Side-chain changes in a nanobody against a cyclic nucleotide-binding domain protein

The starting design is a 113-residue nanobody, modelled against strands and loops of a cyclic nucleotide-binding domain-containing protein from Syntrophobacteraceae. All structures and shifts in binding described here are computed, and none has been checked by experiment.

Target sequence: MIHSEELRQSPFLADFTESDIAHLAQIALPTRWRPGEAIFSARSPAKYLYILKSGSILLCFPNGRSFVVREPGQLLGWSSLVSPFHYTATGLCLTESTLFQFPNSELYKLFQMDAGLGQRVMQKIAAIMQERKPYRTREIRA

Starting nanobody: DVQLVESGGGLVQPGGSLRLSCAASESISRSLYMAWYRQGPGEQRELVAVILRNGITYYADSVKGRFTISRDNAKNMVYLLMSNLRPEDTAVYYCNRDGKPPWGQGTQVTVSS

Folding the sequences together gives this model.
């Protein structure tokens, strides 16, 4: 678990209540990754959601598209909560990076206890899915 | 499984240059990325350079400006051109596809006067 203050700067959570943030902070695990480590791999089972604390993560999509996530508070690995529950990209650490890791099993338990929080989280994921859709659906031409 | 064979290492004086090659047993044109890593004595493997499918590159700060990664998809080859070599560049160098096993045997680079 982590302190609630560490999650407040995330734009993903900007309109969440203090109670929502506190419950999420209780299940979050801090993780550290070295440059060159893959946090998750494309097409692998997605068991974890992540929020970036610091560092730079290159997202590589099988269609050849990529982008770098470097803003603290950005969400990674939304596939852990959406069918078919497989990552759509590989997340490669370009620099030493720290991320908050949320096991999807613990998130499901929390959502069963608080359906309103679950709805808010899923609405945010839907928005991210829509924003990143071009990176998943369009093949880079040689 | 893809097999990766690194070559081109050797003994070189500080300030020298080497060109490492990586031969892949399968097409690399659709890989997410190709990368070079290195592992010094008693150290963990560290990232050196990355080349994406679209040709964009990233480098570790310690080698930026001195090393160049490139790829030849037609020959299934990845290269690392190393210039202005320093003793701290001494390591076994590995190429890799997508950050996943398998790893090759690597090629030894030794920078010593």
């Amino acid at each position: 678990m982590i302190h609630s203050e560490e999650l407040r700067q995330s734009p993903f959570l900007a309109d969440f209540t203090e109670s929502d943030i506190a419950h999420l902070a209780q299940i979050a695990l801090p993780t550290r990754w070295r440059p060159g480590e893959a946090i998750f791999s494309a097409r692998s089972p997605a068991k974890y959601l992540y929020i970036l604390k610091s560092g730079s993560i290159l997202l590589c999509f099988p269609n050849g598209r990529s982008f770098v996530v470097r803003e603290p508070g950005q969400l990674l690995g939304w596939s852990s909560l959406v069918s078919p529950f497989h990552y759509t990209a590989t997340g490669l650490c370009l620099t030493e990076s720290t991320l908050f890791q949320f096991p999807n099993s613990e998130l499901y338990k929390l959502f069963q206890m608080d359906a309103g929080l679950g709805q808010r989280v899923m609405q945010k994921i839907a928005a991210i899915m829509q924003e990143r859709k071009p990176y998943r659906t369009r093949e880079i031409r040689a | 499984d893809v097999q990766l064979v690194e070559s081109g290492g050797g003994l070189v004086q500080p300030g020298g240059s080497l060109r490492l090659s990586c031969a892949a047993s399968e097409s690399i044109s659709r890989s997410l990325y190709m990368a070079w890593y290195r592992q010094g004595p008693g150290e963990q493997r560290e990232l050196v350079a990355v080349i994406l499918r679209n040709g964009i590159t990233y480098y570790a700060d310690s080698v930026k400006g001195r090393f160049t990664i490139s790829r030849d998809n037609a020959k299934n080859m990845v290269y690392l051109l190393m210039s202005n070599l320093r003793p701290e560049d001494t390591a076994v160098y590995y190429c890799n596809r997508d950050g996943k096993p398998p790893w090759g045997q690597g090629t030894q680079v030794t920078v010593s006067s």

Numbering is sequential along each chain, not by an antibody scheme. In CDR1, Leu32 rests on target Cys60, Phe61 and Pro62, and Tyr33 on target Cys60 and Leu92. In CDR2, Val50 meets target Leu92, Leu52 meets target Leu58, and Tyr58 covers target Leu58, Val68 and Leu94. Binder Arg53 hydrogen-bonds to the target's Pro62 backbone beside Gly64. Framework residues Tyr37, Gln44, Arg45 and Leu47 hold the target's Arg34–Gly36 loop. Each design is compared with the baseline, the best design so far, which is initially this one.

Design 1. Leu52Met/Arg53Lys is predicted to be highly damaging. In the baseline, these binder positions reach target Leu58 and the Pro62 backbone. The new side chains keep the hydrophobic character and positive charge of the old, yet the variant finds no reliable placement, so contacts cannot explain the loss.

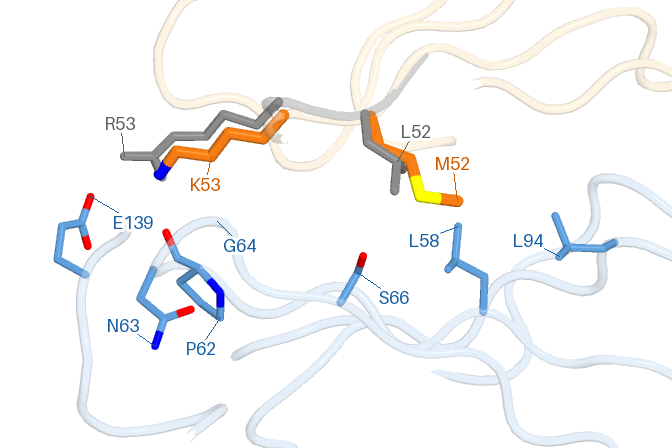
Leu52Met/Arg53Lys overlaid on the baseline pose near target Leu58 and Pro62, with old side chains gray, new ones orange and target residues blue. In every panel, a dashed line is a polar contact in that particular model; a bond that most other predictions lack is treated as absent in the text.

Design 2. Arg30Lys/Leu32Gly is expected to be a much weaker binder, with no dependable docked position. Binder Arg30 has no persistent target contact, whereas Leu32 covers target Cys60, Phe61 and Pro62. Removing that nonpolar side chain is the likelier cause.

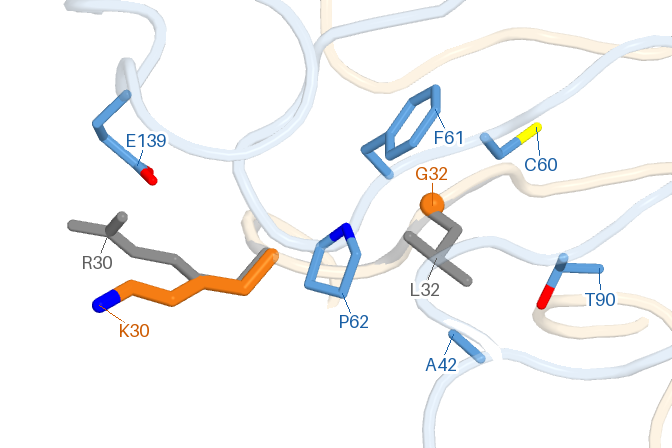
Arg30Lys/Leu32Gly overlaid on the baseline pose near target Cys60, Phe61 and Pro62.

Design 3. Val50Asp/Arg53Lys/Tyr58Met/Lys100Thr is predicted to impair binding severely, and its placement is uncertain. Aspartate would bring a charge beside target Leu92, and methionine removes the ring lying over target Leu58, Val68 and Leu94. Either could be costly, but the four changes cannot be separated.

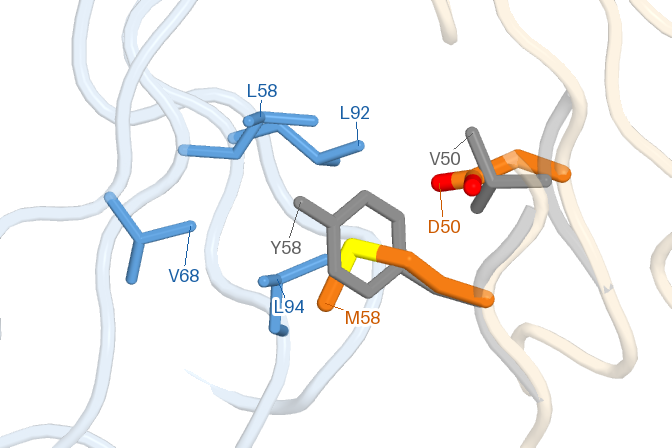
Val50Asp and Tyr58Met overlaid on the baseline pose near target Leu58, Val68, Leu92 and Leu94.

Design 4. With Leu52Arg/Arg53Gln, predicted binding falls sharply and no trustworthy complex emerges. Arginine replaces a hydrophobic neighbor of target Leu58 with a charged one, which probably suits that surface poorly. Glutamine also shortens and neutralizes the side chain that reaches the target's Pro62 backbone.

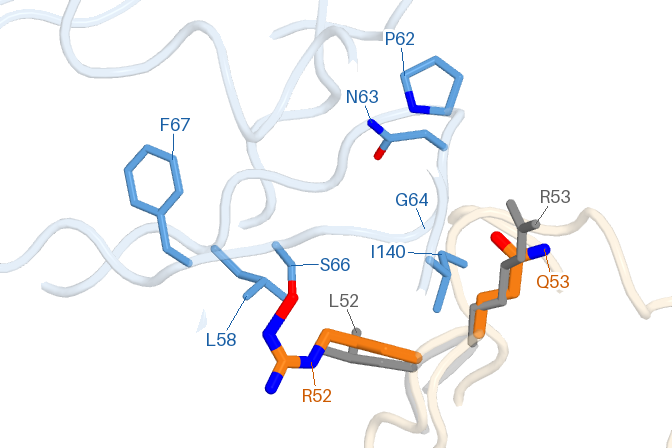
Leu52Arg/Arg53Gln near target Leu58, Pro62 and Gly64.

Design 5. Arg53Lys/Asn54Gly is predicted to improve binding and becomes the baseline. Lysine keeps the hydrogen bond to the target's Pro62 backbone and the contact with Gly64. Binder Asn54 only grazes target Gly64 and Ser66, and glycine grazes just the former. These contacts do not explain the gain, though glycine may ease the local turn of CDR2.

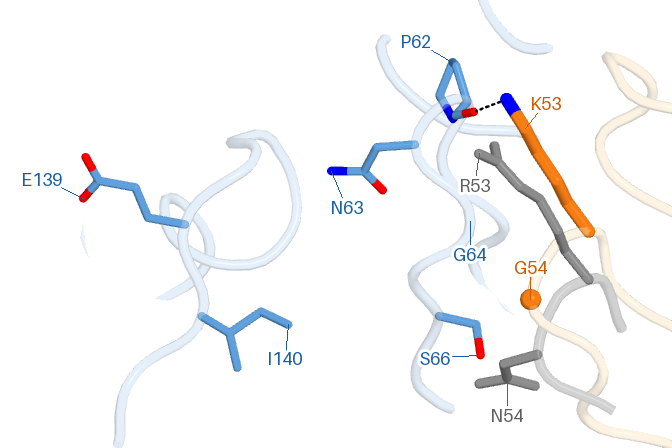
Arg53Lys/Asn54Gly near target Pro62, Gly64 and Ser66.

Design 6. Leu32Phe/Gly54Glu/Tyr58Asp/Lys100Tyr is predicted to be very damaging, leaving the binding mode unresolved. Aspartate puts a charge where tyrosine covers target Leu58, Val68 and Leu94, and phenylalanine may fit poorly beside target Pro62. The old residues at binder positions 54 and 100 make only marginal contact.

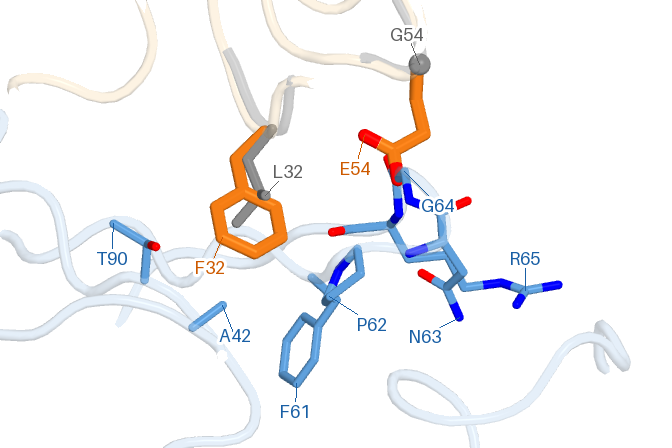
Leu32Phe and Gly54Glu overlaid on the baseline pose near target Phe61, Pro62 and Gly64.

Design 7. Leu32Tyr/Tyr33Glu is expected to bind far more weakly, and the model cannot place it reliably. Both original side chains lie against target Cys60. A larger ring at binder position 32 may crowd that area, while glutamate offers a charge to the nonpolar Cys60–Leu92 surface.

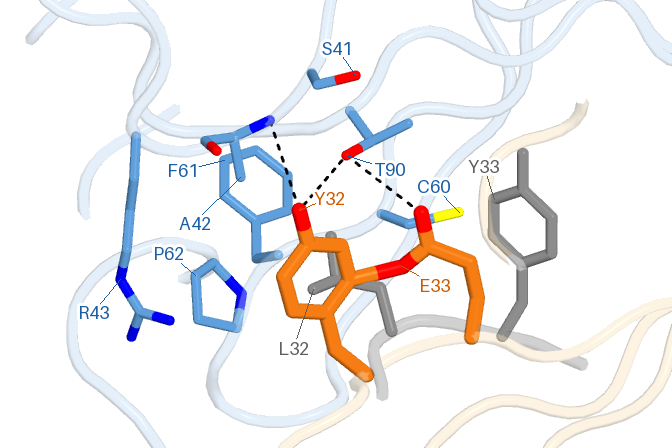
Leu32Tyr/Tyr33Glu near target Cys60, Phe61 and Pro62.

Design 8. Tyr33Met/Lys100Ser is predicted to impair binding greatly, again without a settled pose. Binder Lys100, in CDR3, merely brushes target Ser41, so suspicion falls on position 33. Methionine is hydrophobic but may not substitute for a flat ring against target Cys60 and Leu92.

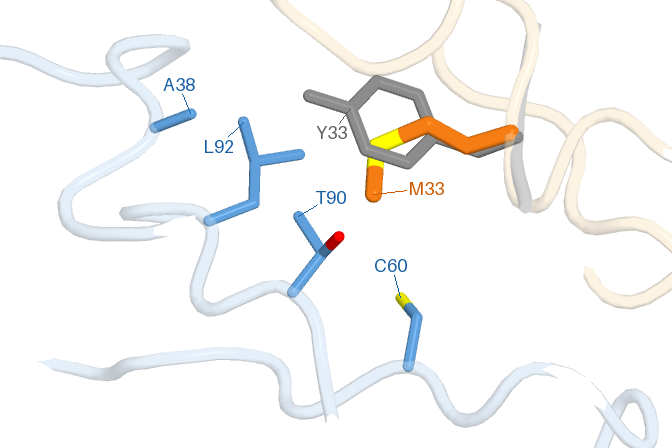
Tyr33Met near target Cys60, Thr90 and Leu92.

Design 9. For Tyr33Val/Gly54Leu, the prediction is a much weaker binder with an uncertain orientation. Valine is probably too short to span target Cys60 and Leu92 as tyrosine does. Leucine adds bulk near target Gly64 and may share the blame.

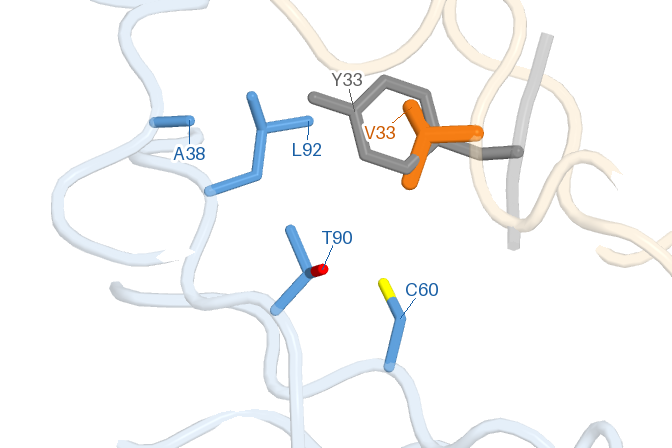
Tyr33Val near target Cys60, Thr90 and Leu92.

Design 10. Val50Leu/Leu52Thr/Ile56Thr/Tyr58His is predicted to be damaging. Binder residue 50 switches from target Leu92 to Leu58, Thr52 makes only glancing contacts, and His58 keeps target Leu58 and Leu94 but loses Val68. Binder residue 56 still skims target Ser66. The thinner hydrophobic coverage apparently outweighs a new backbone hydrogen bond between binder Gly54 and target Gly64.

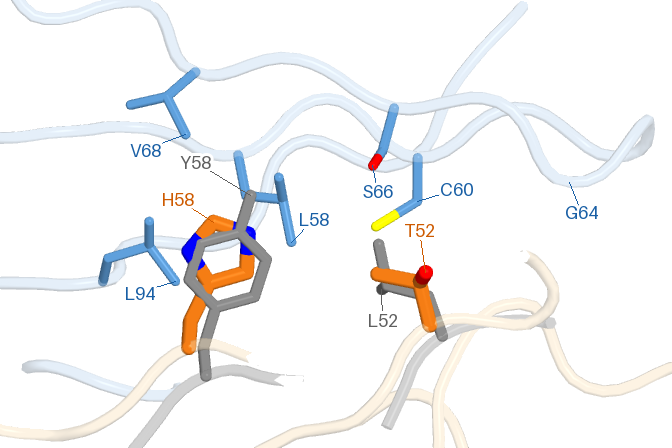
Leu52Thr and Tyr58His near target Leu58, Val68 and Leu94.

Design 11. Leu32Met/Lys53Arg/Tyr58Leu/Lys100Arg is expected to be a weaker binder. Several contacts are added: Met32 extends to target Ala42 and Thr90, Arg53 meets target Ile140 and forms a salt bridge with Glu139, and Arg100 hydrogen-bonds to the target's Ala42 backbone. However, the leucine at binder position 58 retains only target Leu94, and binder Val50 and Leu52 lose target Leu92 and Leu58. Gains around the edge seem not to repay losses on the hydrophobic strands.

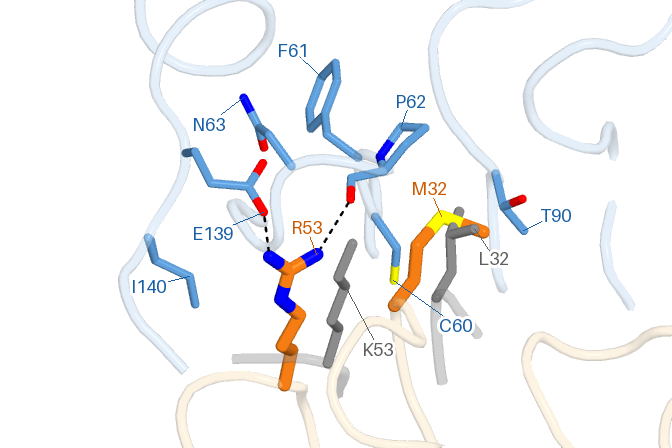
Leu32Met and Lys53Arg near target Cys60, Pro62, Thr90 and Glu139.

Design 12. Leu32Asn/Gly54Ser is predicted to be strongly damaging and yields no credible docking. Asparagine is close to leucine in size but polar, so it probably matches target Cys60, Phe61 and Pro62 poorly. The effect of serine near target Gly64 is not isolated.

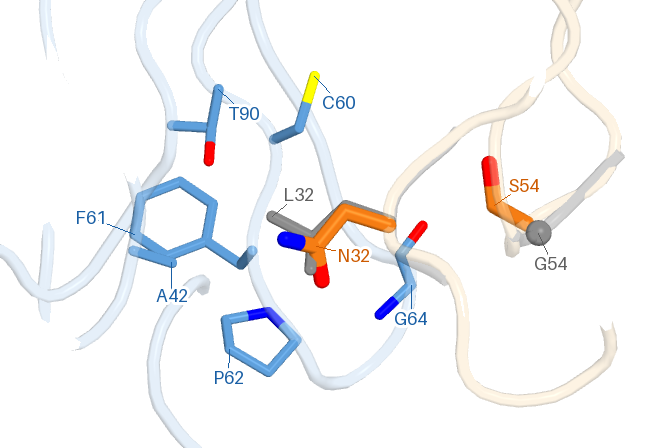
Leu32Asn/Gly54Ser overlaid on the baseline pose near target Cys60, Pro62 and Gly64.

Design 13. Tyr33Phe/Leu52Met is predicted to be advantageous and is carried forward as the baseline. Phenylalanine keeps the ring on target Cys60 and Leu92, suggesting that the hydroxyl is dispensable. Methionine shifts from target Leu58 to Cys60 and Ser66. Binder Tyr58 gains a hydrogen bond to target Ser66, while binder Val50 loses target Leu92. Met52 and Lys53 also occur together in design 1, so their value appears to depend on the residues around them.

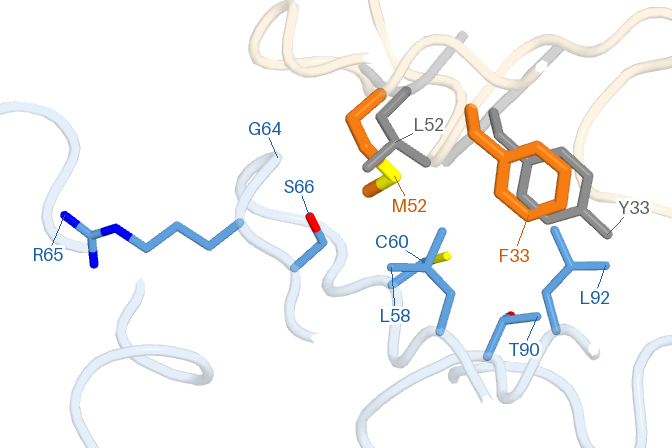
Tyr33Phe/Leu52Met near target Leu58, Cys60, Ser66 and Leu92.

Design 14. Phe33Trp/Tyr58Phe is predicted to impair binding heavily. The nanobody adopts a different pose, in which Trp33 lies on target Leu58 and Leu94, and Phe58 on target Cys60, Phe61 and Thr90. Phenylalanine cannot make tyrosine's hydrogen bond to target Ser66, and tryptophan may be too large for the original site. Either could drive the rearrangement.

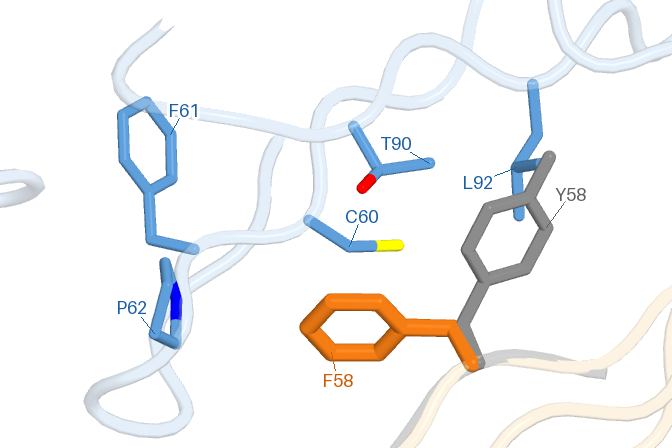
Tyr58Phe near target Cys60, Phe61 and Thr90, with the old binder overlaid on the new pose.

Design 15. Gly54Gln/Ile56Thr is predicted to be tolerated, with essentially no change in binding, and the baseline stays as it is. Glutamine makes fuller contact with target Gly64 than glycine does, and threonine skims target Ser66 as isoleucine does. Both binder positions appear peripheral, and glycine seems not to be required at 54.

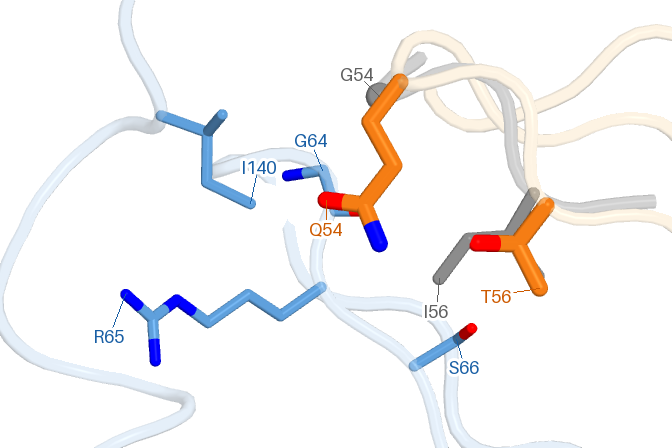
Gly54Gln/Ile56Thr near target Gly64 and Ser66.

Design 16. Arg30Gly/Ser31Val/Leu32Ile/Ile56Thr is expected to be a stronger binder and replaces the baseline. Binder residues 30 and 31 have no lasting target contact before or after. Isoleucine keeps leucine's contacts with target Cys60 and Pro62, and residue 56 stays marginal. Elsewhere, binder Phe33 gains target Thr90 and Met52 gains target Gly64. The benefit may therefore be indirect, through better seating of the loops, and no single change can be credited.

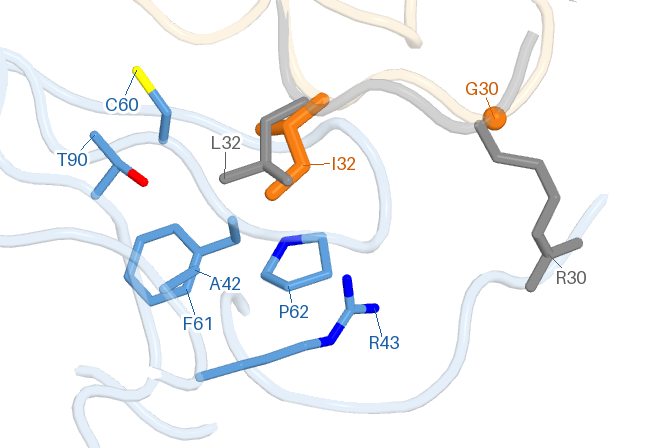
Arg30Gly and Leu32Ile near target Cys60, Pro62 and Thr90.

Design 17. Thr56Tyr/Tyr58Arg is predicted to be severely damaging. Arginine keeps only target Leu58, giving up Val68, Leu94 and the hydrogen bond to Ser66. The new ring at binder position 56 only brushes target Gly64 and Ser66, so it seems no replacement for the lost one. The baseline's salt bridge between binder Lys53 and target Glu139 also disappears.

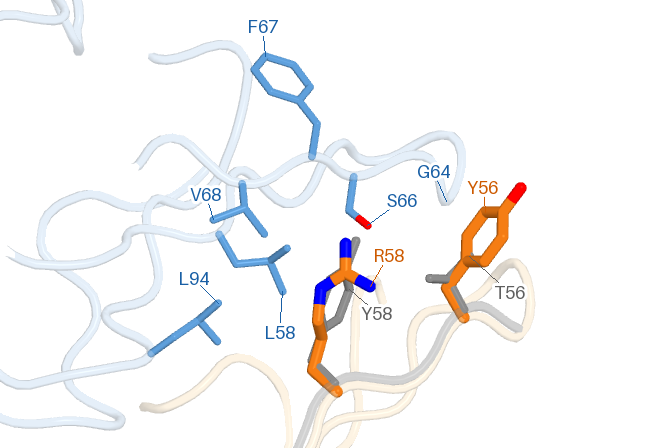
Thr56Tyr/Tyr58Arg near target Leu58, Ser66, Val68 and Leu94.

Design 18. Ile32Leu/Met52Ala is expected to be a far weaker binder. Leucine keeps target Cys60 and Pro62 and adds Phe61, but alanine scarcely reaches the surface that methionine covers at target Cys60, Gly64 and Ser66. Binder Tyr58 loses target Ser66, and Lys53 loses its salt bridge. New contact between binder Lys53 and target Pro62, and a backbone hydrogen bond between binder Gly54 and target Gly64, do not compensate. Since earlier baselines contain Leu32, alanine is the likelier cause.

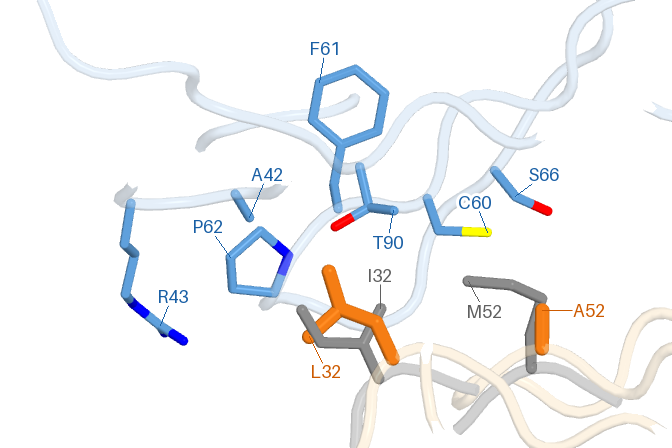
Ile32Leu/Met52Ala near target Cys60, Phe61, Pro62 and Ser66.

Design 16 is the best overall. It differs from the start by Arg30Gly/Ser31Val/Leu32Ile/Tyr33Phe/Leu52Met/Arg53Lys/Asn54Gly/Ile56Thr and is predicted to bind far better, with an interface modelled with confidence.

Final nanobody: DVQLVESGGGLVQPGGSLRLSCAASESISGVIFMAWYRQGPGEQRELVAVIMKGGTTYYADSVKGRFTISRDNAKNMVYLLMSNLRPEDTAVYYCNRDGKPPWGQGTQVTVSS

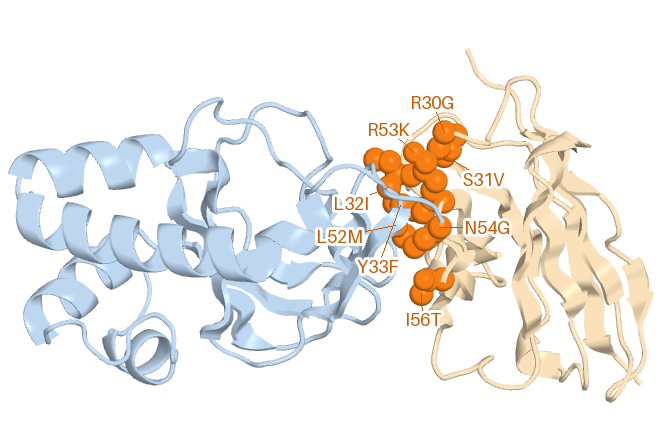
The final complex, with the target pale blue, the binder pale orange and the side chains that differ from the start as orange spheres.

The predictions favor close hydrophobic coverage of the target's strands, although every design combines changes and single-position preferences are inferred. Around target Cys60, they favor a branched aliphatic residue at binder position 32, a six-membered aromatic ring at 33 and a sizeable nonpolar side chain at 52, with isoleucine, phenylalanine and methionine the best combination tried. Binder position 58 favors tyrosine, which covers target Leu58, Val68 and Leu94 and can hydrogen-bond to Ser66; every design replacing it is predicted to be weaker. A positive residue at binder position 53 suits the target's Pro62 backbone and Glu139, while positions 30, 31, 54 and 56 appear more permissive. The framework contacts with target Arg34–Gly36 persist, but no design tests those binder residues.

The predictions disfavor charged or small side chains against the nonpolar patch, aromatic rings at binder position 32, and trading hydrophobic coverage for extra polar contacts at the rim.